Engineer: The target is a DUF559 domain-containing protein from Arthrobacter.
Target sequence: MLSRDELIVMGDQIVSEHRRSFGPPRVALVPLVHLREYIDAKARSAHIRKCREALELVRVGVDSPPETLLRLMLQDDPELPEFLPNVAVCDAAGHPQVWTDLGCREFRTCLEYEGGHHLTPEQQARDHYRDLKTAELGWVQVKISKIDVARGPGCVRAKVRRGLVLAGWSRLRRSP
Starting binder: MNKEIKKLSKTFIKRAMKKLKKLRKRQEKSKSEKERKKIEKEALENFPVVLEVYVLLEELEKRQ

Here is the predicted structure of the unmutated complex.
């Protein structure tokens, strides 16, 4: 059975475009507005309903399918703030310095998915620079590993909550 | 029967993602706007095709 999550993963990959701290930007296969227009033109099809539902959760800026799944795990917890793809960590003048995998601007918290790949010395230096710059600009960075994901959504959400708390997030802010 | 439908769904999603990777590679090599627009059309057409196959598989499951 093809799940709604699998449709969202596919939609995110189709519309993906994002800036990168290093290397060329990704350009979308299909801009999101064109995908929405295409789906709307299918409005008379009985088979398109799940596609429309998935489209409401599709986001521009996703680099890889694990990032979609991570985003959706967090969305399933109504107590957590929304994390969006490719949020920029900006300096005081508003200029982007780091492009994150997922970010919550309200609480200055970002998430980086680490797939367990070996990095070249150059890639390690770039990651180190990004980490230092993120912290320098007052953001909390939470690194989510393949192992964290394998342990399940509860493990991922707990790790994200700890990062949010460090950044000043509290359930008490939601209570009158 | 649910196991067979789930296996077929995973196969179709894998094929769809493989197709998108090929279109991405073609786009990265593209030098013209005409080719990029052709790629966009192919990507659009692949998204609904996967959904239509998924709905068909669900209908087959209900006949059990």
Every structure and every effect discussed here is computed, with the effects inferred from how a structure prediction model scores the interface; none of it has been measured.

Engineer: The first trial makes two replacements in the starting binder: L23->E in helix 1 and E40->S in helix 2. What happens?

Analyst: Together they are predicted to destabilize the complex, so the starting binder remains the template. The contacts can't tell us why. Neither the template nor the variant has a settled pose, so no target contact can be assigned to either position, before or after. All we can say is that L23->E swaps a greasy side chain for a charged one, while E40->S removes a charge. The two effects can't be separated here.

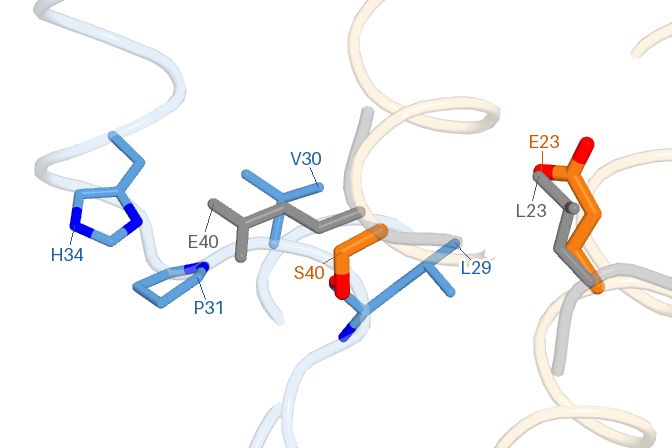
Close-up of L23->E and E40->S, with the old side chains in gray, the new ones in orange and the target's L29, V30, P31 and H34 in blue. These views use one predicted model apiece and draw its polar contacts as dashes; only those that persist from model to model count as bonds in the text.

Engineer: The next trial is a single replacement in the same template, I5->R, near the start of helix 1. How does it fare?

Analyst: It is predicted to leave the stability of the complex about where it was, and the template stays. The pose is still unsettled with either residue, so position 5 has no dependable contact to discuss. The change from a greasy side chain to a positively charged one is drastic, yet the prediction hardly responds.

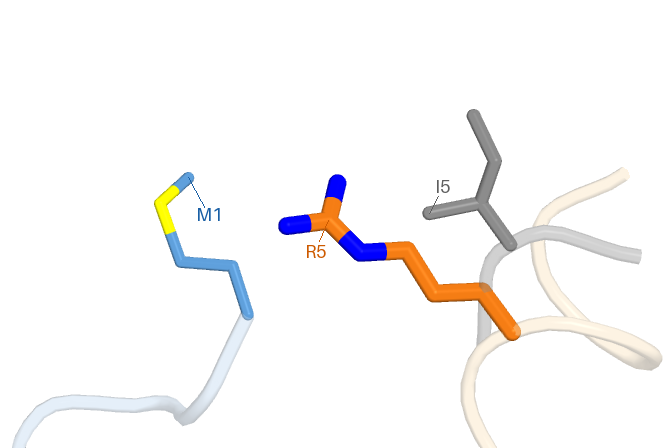
Close-up of I5->R, with the target's M1 drawn.

Engineer: Now E40->S comes back, this time paired with L44->M. Both sit in helix 2. What is the effect?

Analyst: This pair is predicted to stabilize the complex by a large margin, and both replacements are carried into the template. The model now has a pose to work with. The binder's S40 just brushes the target's L29, and M44 rests against the target's V30. Methionine is a flexible, nonpolar side chain, which plausibly suits a greasy neighbor like V30. Neither replacement was tried alone, so the gain belongs to the pair.

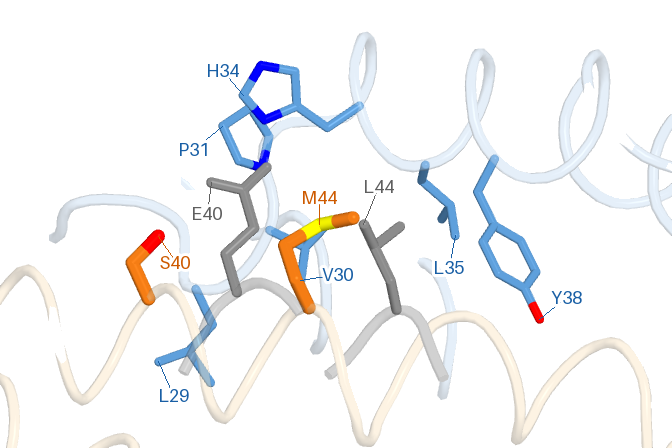
Close-up of L44->M and E40->S, with the target's L29, V30, P31, H34, L35 and Y38 drawn.

Engineer: Working from that new template, the trial is I13->F in helix 1. Does it help or hurt?

Analyst: I13->F is predicted to stabilize the complex, a plain gain, and F13 joins the template. The old isoleucine made only slight contact with the target's M10; the phenylalanine packs against both M10 and E6. A likely reason is size, since the larger ring can cover more of the target's surface. Contacts elsewhere shift too. The binder's V49 now meets the target's Y38, and Y54 reaches M10 but leaves S3, while E52 no longer packs against K42.

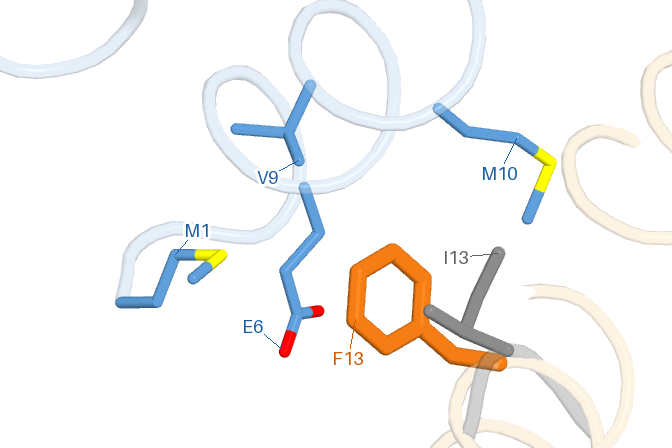
Close-up of I13->F, with the target's M1, E6, V9 and M10 drawn.

Engineer: Next come two replacements toward the end of helix 2, E59->Q and R63->K. What do they do?

Analyst: They are predicted to destabilize the complex severely, so the template is unchanged. In the template, the binder's E59 forms a salt bridge with the target's K50 and packs against K50 and H47, while R63 lightly touches A46. After the change, neither position keeps a steady target contact. Glutamine is similar in size to glutamate but has no charge, so losing the attraction to K50 is a reasonable suspect. R63->K keeps its positive charge, but its share of the damage can't be ruled out.

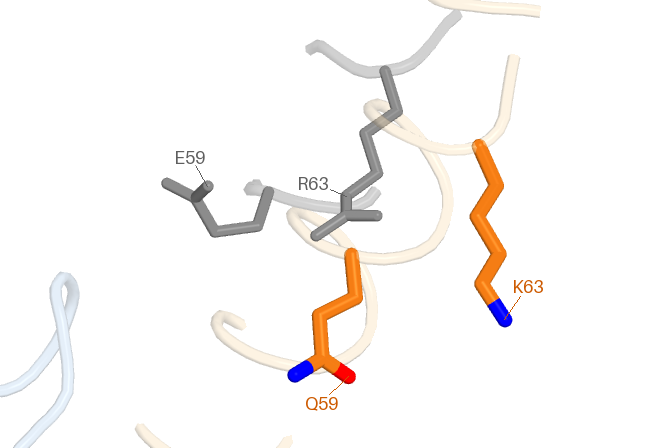
Close-up of E59->Q and R63->K, with the old binder laid onto the new pose; no target residue is close enough to be drawn.

Engineer: The following trial replaces two acids in helix 2: E52->Q and E59->D. What is the result?

Analyst: Again the complex is predicted to be strongly destabilized, and the template stands. The binder's E52 is a busy residue: it forms a salt bridge with the target's K42, hydrogen-bonds to Y38 and H47, and packs against Y38, H47 and I48. Q52 holds none of these steadily, and D59 loses the contacts E59 made with H47 and K50. The likely cost is lost charge pairing, because glutamine is neutral and aspartate, though still negative, is shorter. The trial doesn't show which replacement matters more.

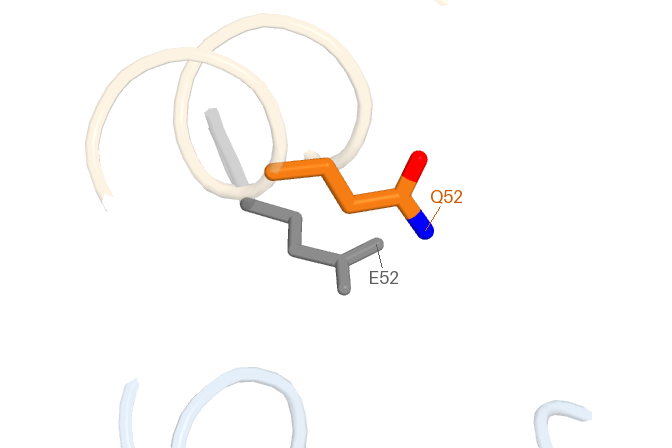
Close-up of E52->Q, with the old binder laid onto the new pose; no target residue is close enough to be drawn.

Engineer: Back in helix 1, the trial is Q27->Y alone. How does the prediction respond?

Analyst: Q27->Y is predicted to destabilize the complex by a large margin, and Q27 stays in the template. The glutamine side chain hydrogen-bonds to the backbone of the target's V27 and packs against L29. Tyrosine keeps the L29 contact but loses that hydrogen bond, and the whole pose shifts. The bulkier ring may simply be hard to accommodate beside this loop of the target.

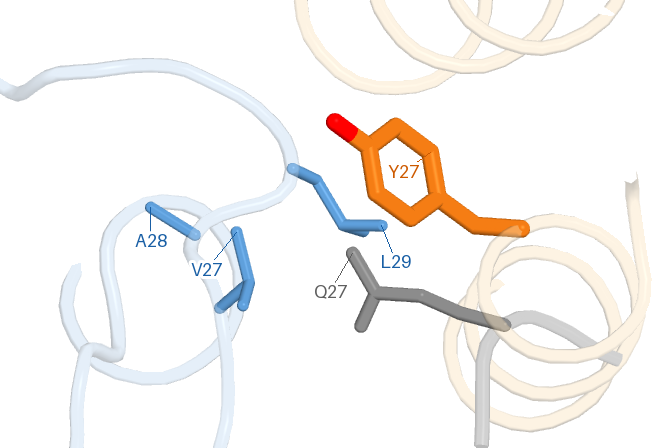
Close-up of Q27->Y, with the target's V27, A28 and L29 drawn.

Engineer: Now one aromatic residue replaces another in helix 2, Y54->W. What follows?

Analyst: Y54->W is predicted to be strongly destabilizing, so the template keeps its tyrosine. The binder's Y54 hydrogen-bonds to the target's E6 and packs against E6, L7 and M10. W54 rests on L2, S3 and L7 instead, without the hydrogen bond. Tryptophan is larger and lacks tyrosine's hydroxyl group, which may explain why it fits less well next to an acidic residue.

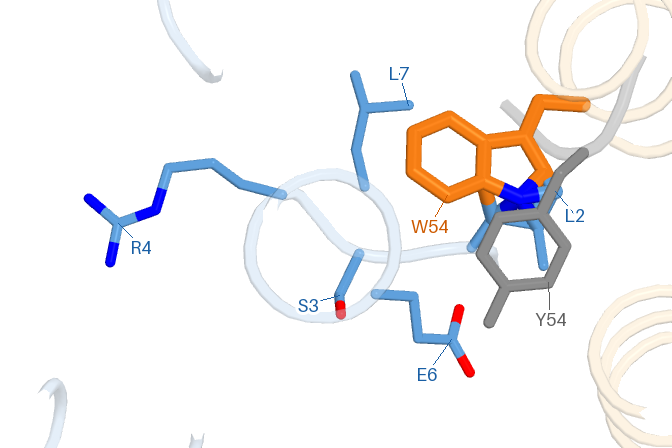
Close-up of Y54->W, with the old binder laid onto the new pose and the target's L2, S3, R4, E6 and L7 drawn.

Engineer: Position 52 returns with a greasy residue: E52->L, together with E58->D. Both are in helix 2. Where does that lead?

Analyst: The pair is predicted to destabilize the complex, plainly though not drastically, and is not adopted. L52 packs against plenty of the target, namely Y38, I39, K42, I48 and C51, but it gives up the salt bridge with K42 and the hydrogen bonds to Y38 and H47. D58 gains a hydrogen bond to S3 and a salt bridge with K50, whereas E58 only packed against S3 and sat near the like-charged E6. One reading is that greasy contact doesn't make up for the lost charge at position 52, but the two replacements aren't separated.

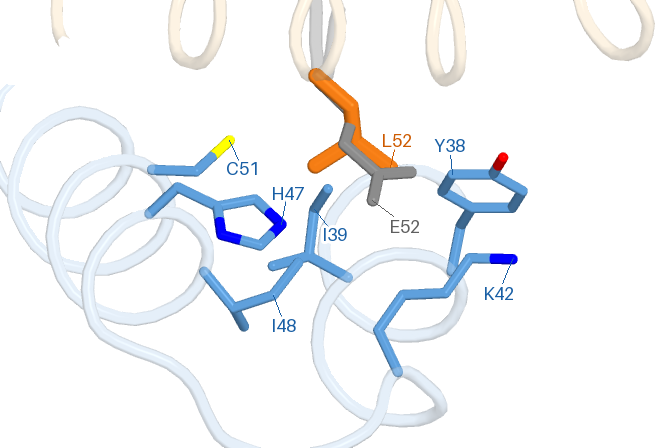
Close-up of E52->L, with the target's Y38, I39, K42, H47, I48 and C51 drawn.

Engineer: The next trial adds a single hydroxyl group in helix 2, F47->Y. Does the complex accept it?

Analyst: No, F47->Y is predicted to destabilize it strongly, and F47 remains in the template. This happens even though Y47 gains contacts: a hydrogen bond to the backbone of the target's L7, and packing on M10 and G11 as well as I14, the one residue F47 packs against. Meanwhile the binder's L51 loses L7 and I14, and E52 loses its packing on Y38. Perhaps the added polar group disturbs a mostly greasy patch, at its neighbors' expense.

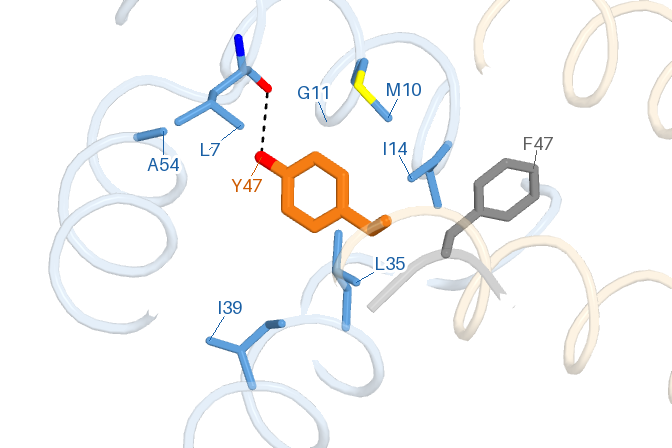
Close-up of F47->Y, with the old binder laid onto the new pose and the target's L7, M10, G11, I14, L35, I39 and A54 drawn.

Engineer: Two more helix 2 replacements are tried together, V49->A and E59->K. What is their effect?

Analyst: They are predicted to destabilize the complex by a large margin, and the template holds. V49 packs against the target's Y38, but the smaller A49 makes no steady contact. E59 loses its salt bridge with K50, and K59 finds nothing in its place. Two positive charges repel, so lysine is a poor match for K50. The pose also shifts, and the blame can't be divided between the two positions.

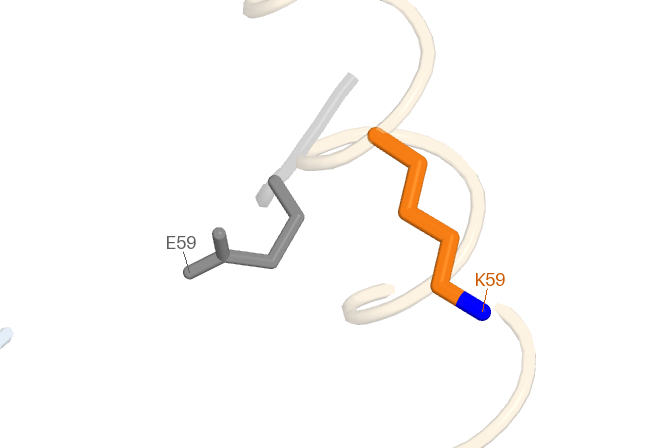
Close-up of E59->K, with the old binder laid onto the new pose; no target residue is close enough to be drawn.

Engineer: In the same template, the trial is now S40->Q with V55->A, again both in helix 2. How do they do?

Analyst: This pair is predicted to stabilize the complex, a plain gain, and both enter the template. S40 only grazed the target's L29; Q40 packs against it and its side chain hydrogen-bonds to the backbone of A28. V55 touched L7, H47, K50 and C51, and the smaller A55 keeps only L7 and H47. The longer, polar glutamine offers an obvious possible reason for the gain, but V55->A may contribute too. M44 now packs against V30 and makes a backbone hydrogen bond to H34, while Q27 loses its hydrogen bond to V27.

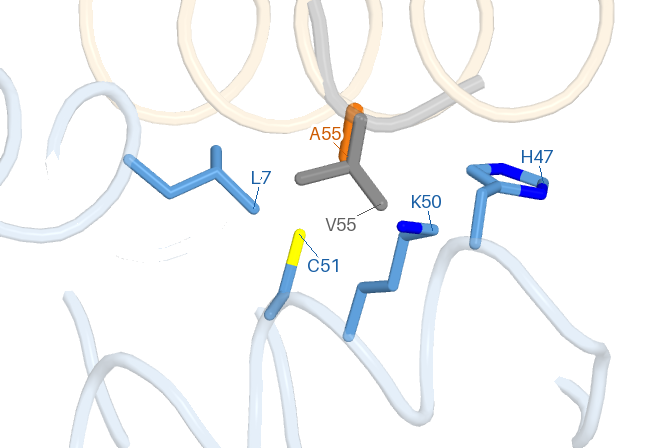
Close-up of V55->A, with the target's L7, H47, K50 and C51 drawn.

Engineer: With Q40 and A55 in the template, the next trial is L51->M plus E59->D. What changes?

Analyst: Stability is predicted to stay about the same, so the pair isn't carried forward. L51 packs against the target's L7, M10, I14 and L35; M51 keeps L7 and L35, loses M10 and I14, and picks up G11 and L55. D59 touches A46, H47 and K50 only lightly, without the clear salt bridge E59 has with K50. Both replacements are conservative, one staying greasy and the other staying negative, which may be why the prediction barely moves.

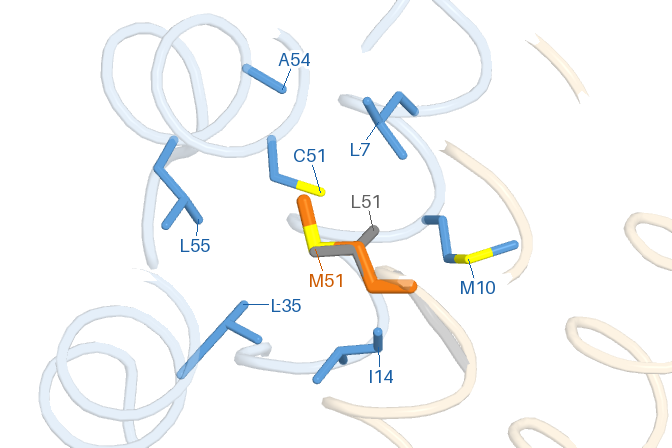
Close-up of L51->M, with the target's L7, M10, I14, L35, C51, A54 and L55 drawn.

Engineer: E59->D appears again, now with Q27->Y in helix 1. What is predicted?

Analyst: The pair is predicted to destabilize the complex, plainly, and the template stays as it is. Y27 packs against the target's V27 and L29, one more residue than Q27 reaches, and D59 keeps the salt bridge with K50. However, the binder's E28 loses its salt bridge with R26, and L51 loses I14. Since E59->D was tolerated alongside L51->M, the bulky tyrosine is the likelier problem, though this trial doesn't prove it.

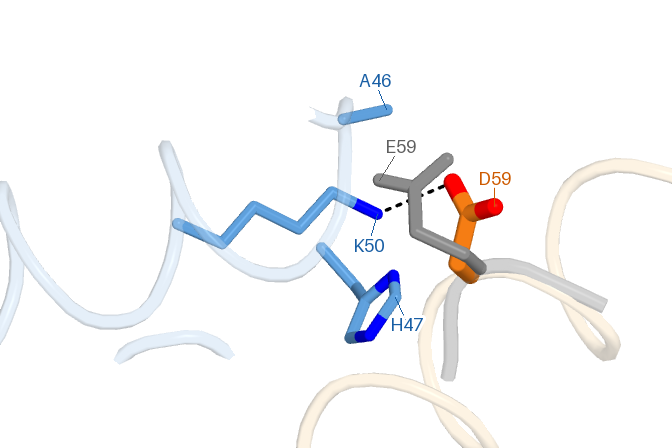
Close-up of E59->D, with the target's A46, H47 and K50 drawn.

Engineer: The next trial trades one positive residue for another in helix 1, K14->R. Does it matter?

Analyst: Hardly: it is predicted to have next to no effect on stability, and K14 stays. Neither lysine nor arginine makes a steady target contact here, and both are positively charged, so a flat result makes sense. The small changes elsewhere, with F13 losing V9 and E52 packing against K42, don't add up to a clear trend.

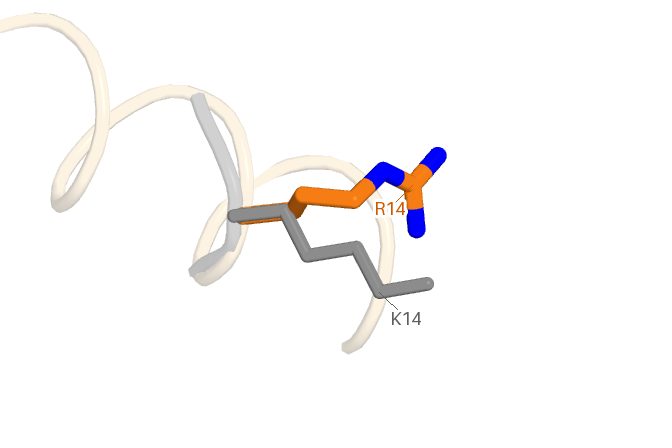
Close-up of K14->R; no target residue is close enough to be drawn.

Engineer: Now K14->R is combined with Q27->Y. What does the pair do?

Analyst: It is predicted to destabilize the complex strongly, and the template is kept. R14 still makes no steady contact, and Y27 packs against the target's L29 just as Q27 did. The difference shows around them: the pose shifts, E28 loses its salt bridge with R26, and Q40's hydrogen bond moves from the backbone of A28 to that of L29. As K14->R alone was neutral, suspicion falls on the bulk of Y27, unless the two interact.

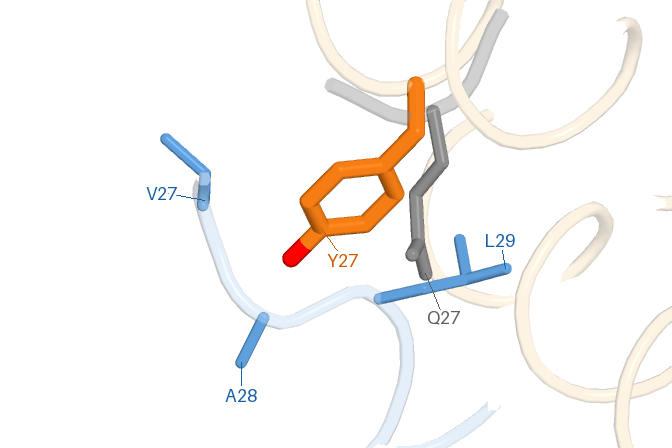
Close-up of Q27->Y, with the old binder laid onto the new pose and the target's V27, A28 and L29 drawn.

Engineer: Y54->W gets another trial in the present template, together with E61->Y, also in helix 2. How does that turn out?

Analyst: The two are predicted to destabilize the complex, a plain loss, and neither is adopted. W54 still packs against the target's E6, L7 and M10, as Y54 does, but the hydrogen bond to E6 is gone. That loss is a plausible reason. Position 61 has no steady target contact with either residue, so the contacts say nothing about its part.

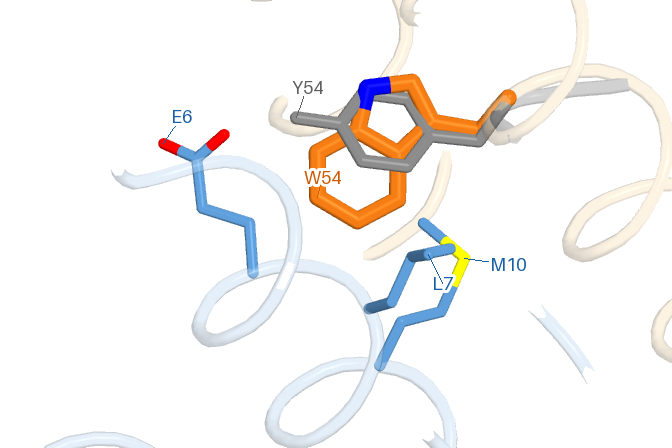
Close-up of Y54->W, with the target's E6, L7 and M10 drawn.

Engineer: And Y54->W on its own in this template?

Analyst: Alone it is predicted to be strongly destabilizing, and the template keeps Y54. W54 packs against the target's E6 and L7 but loses M10 and the hydrogen bond to E6, which again points to the missing hydroxyl. M44 also loses its backbone hydrogen bond to H34, and L51 loses I14. Why the loss is larger here than with E61->Y alongside isn't explained by the contacts.

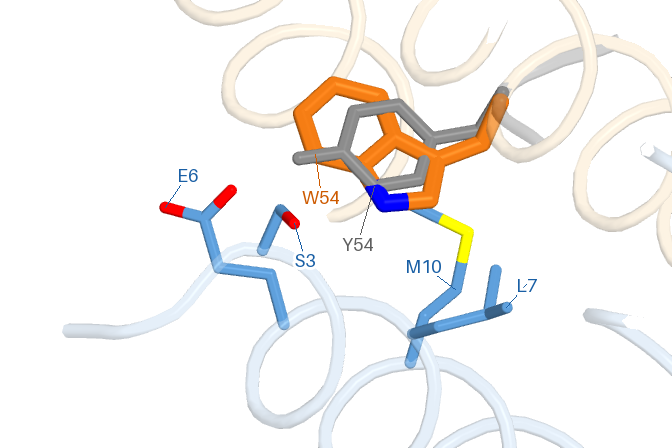
Close-up of Y54->W, with the target's S3, E6, L7 and M10 drawn.

Engineer: That was the last trial. Which design comes out best?

Analyst: The template that came out of the S40->Q and V55->A trial. It differs from the starting binder by I13->F, E40->Q, L44->M and V55->A, and it is predicted to be far more stable in complex than the start, with a settled pose.
Final binder: MNKEIKKLSKTFFKRAMKKLKKLRKRQEKSKSEKERKKIQKEAMENFPVVLEVYALLEELEKRQ

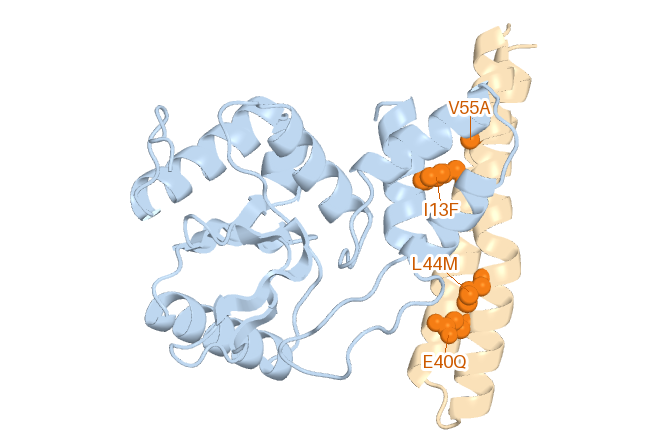
The whole final complex, with the target in pale blue, the binder in pale orange and the side chains that differ from the start as orange spheres.

Engineer: So what does this target want from a binder?

Analyst: The predictions favor a greasy core with charges placed around it. In the core, F47, L51 and Y54 of helix 2 cover the target's L7, M10 and I14, with F13 of helix 1 adding to M10 and E6. Position 47 favors phenylalanine over tyrosine, while 54 favors tyrosine over tryptophan, in keeping with its hydrogen bond to E6. Position 51 seems to accept leucine or methionine, though methionine was tried only alongside E59->D.

Around that core, the target's K42 and K50 call for negative partners. Glutamate at 52 answers K42, and both trials that replaced it, with glutamine or leucine, came out worse, each alongside a second change. At 59 an acid looks best: glutamine and lysine appeared only in strongly unfavorable pairs, while aspartate was tolerated in one pair and present in two losing ones.

Near the target's loop at A28 to V30, Q40 and M44 look well suited, although each arrived with another replacement. Position 27 should stay glutamine, since tyrosine lost in every trial, alone or paired. K14 makes no steady contact, so changing it to arginine offers little.

What to avoid, then, is extra bulk at 27, a hydroxyl at 47, tryptophan at 54, and giving up the negative charge opposite K42 or K50. More contacts alone aren't a reliable guide: Y47 and L52 both touched more target residues than some better-ranked choices, and still lost.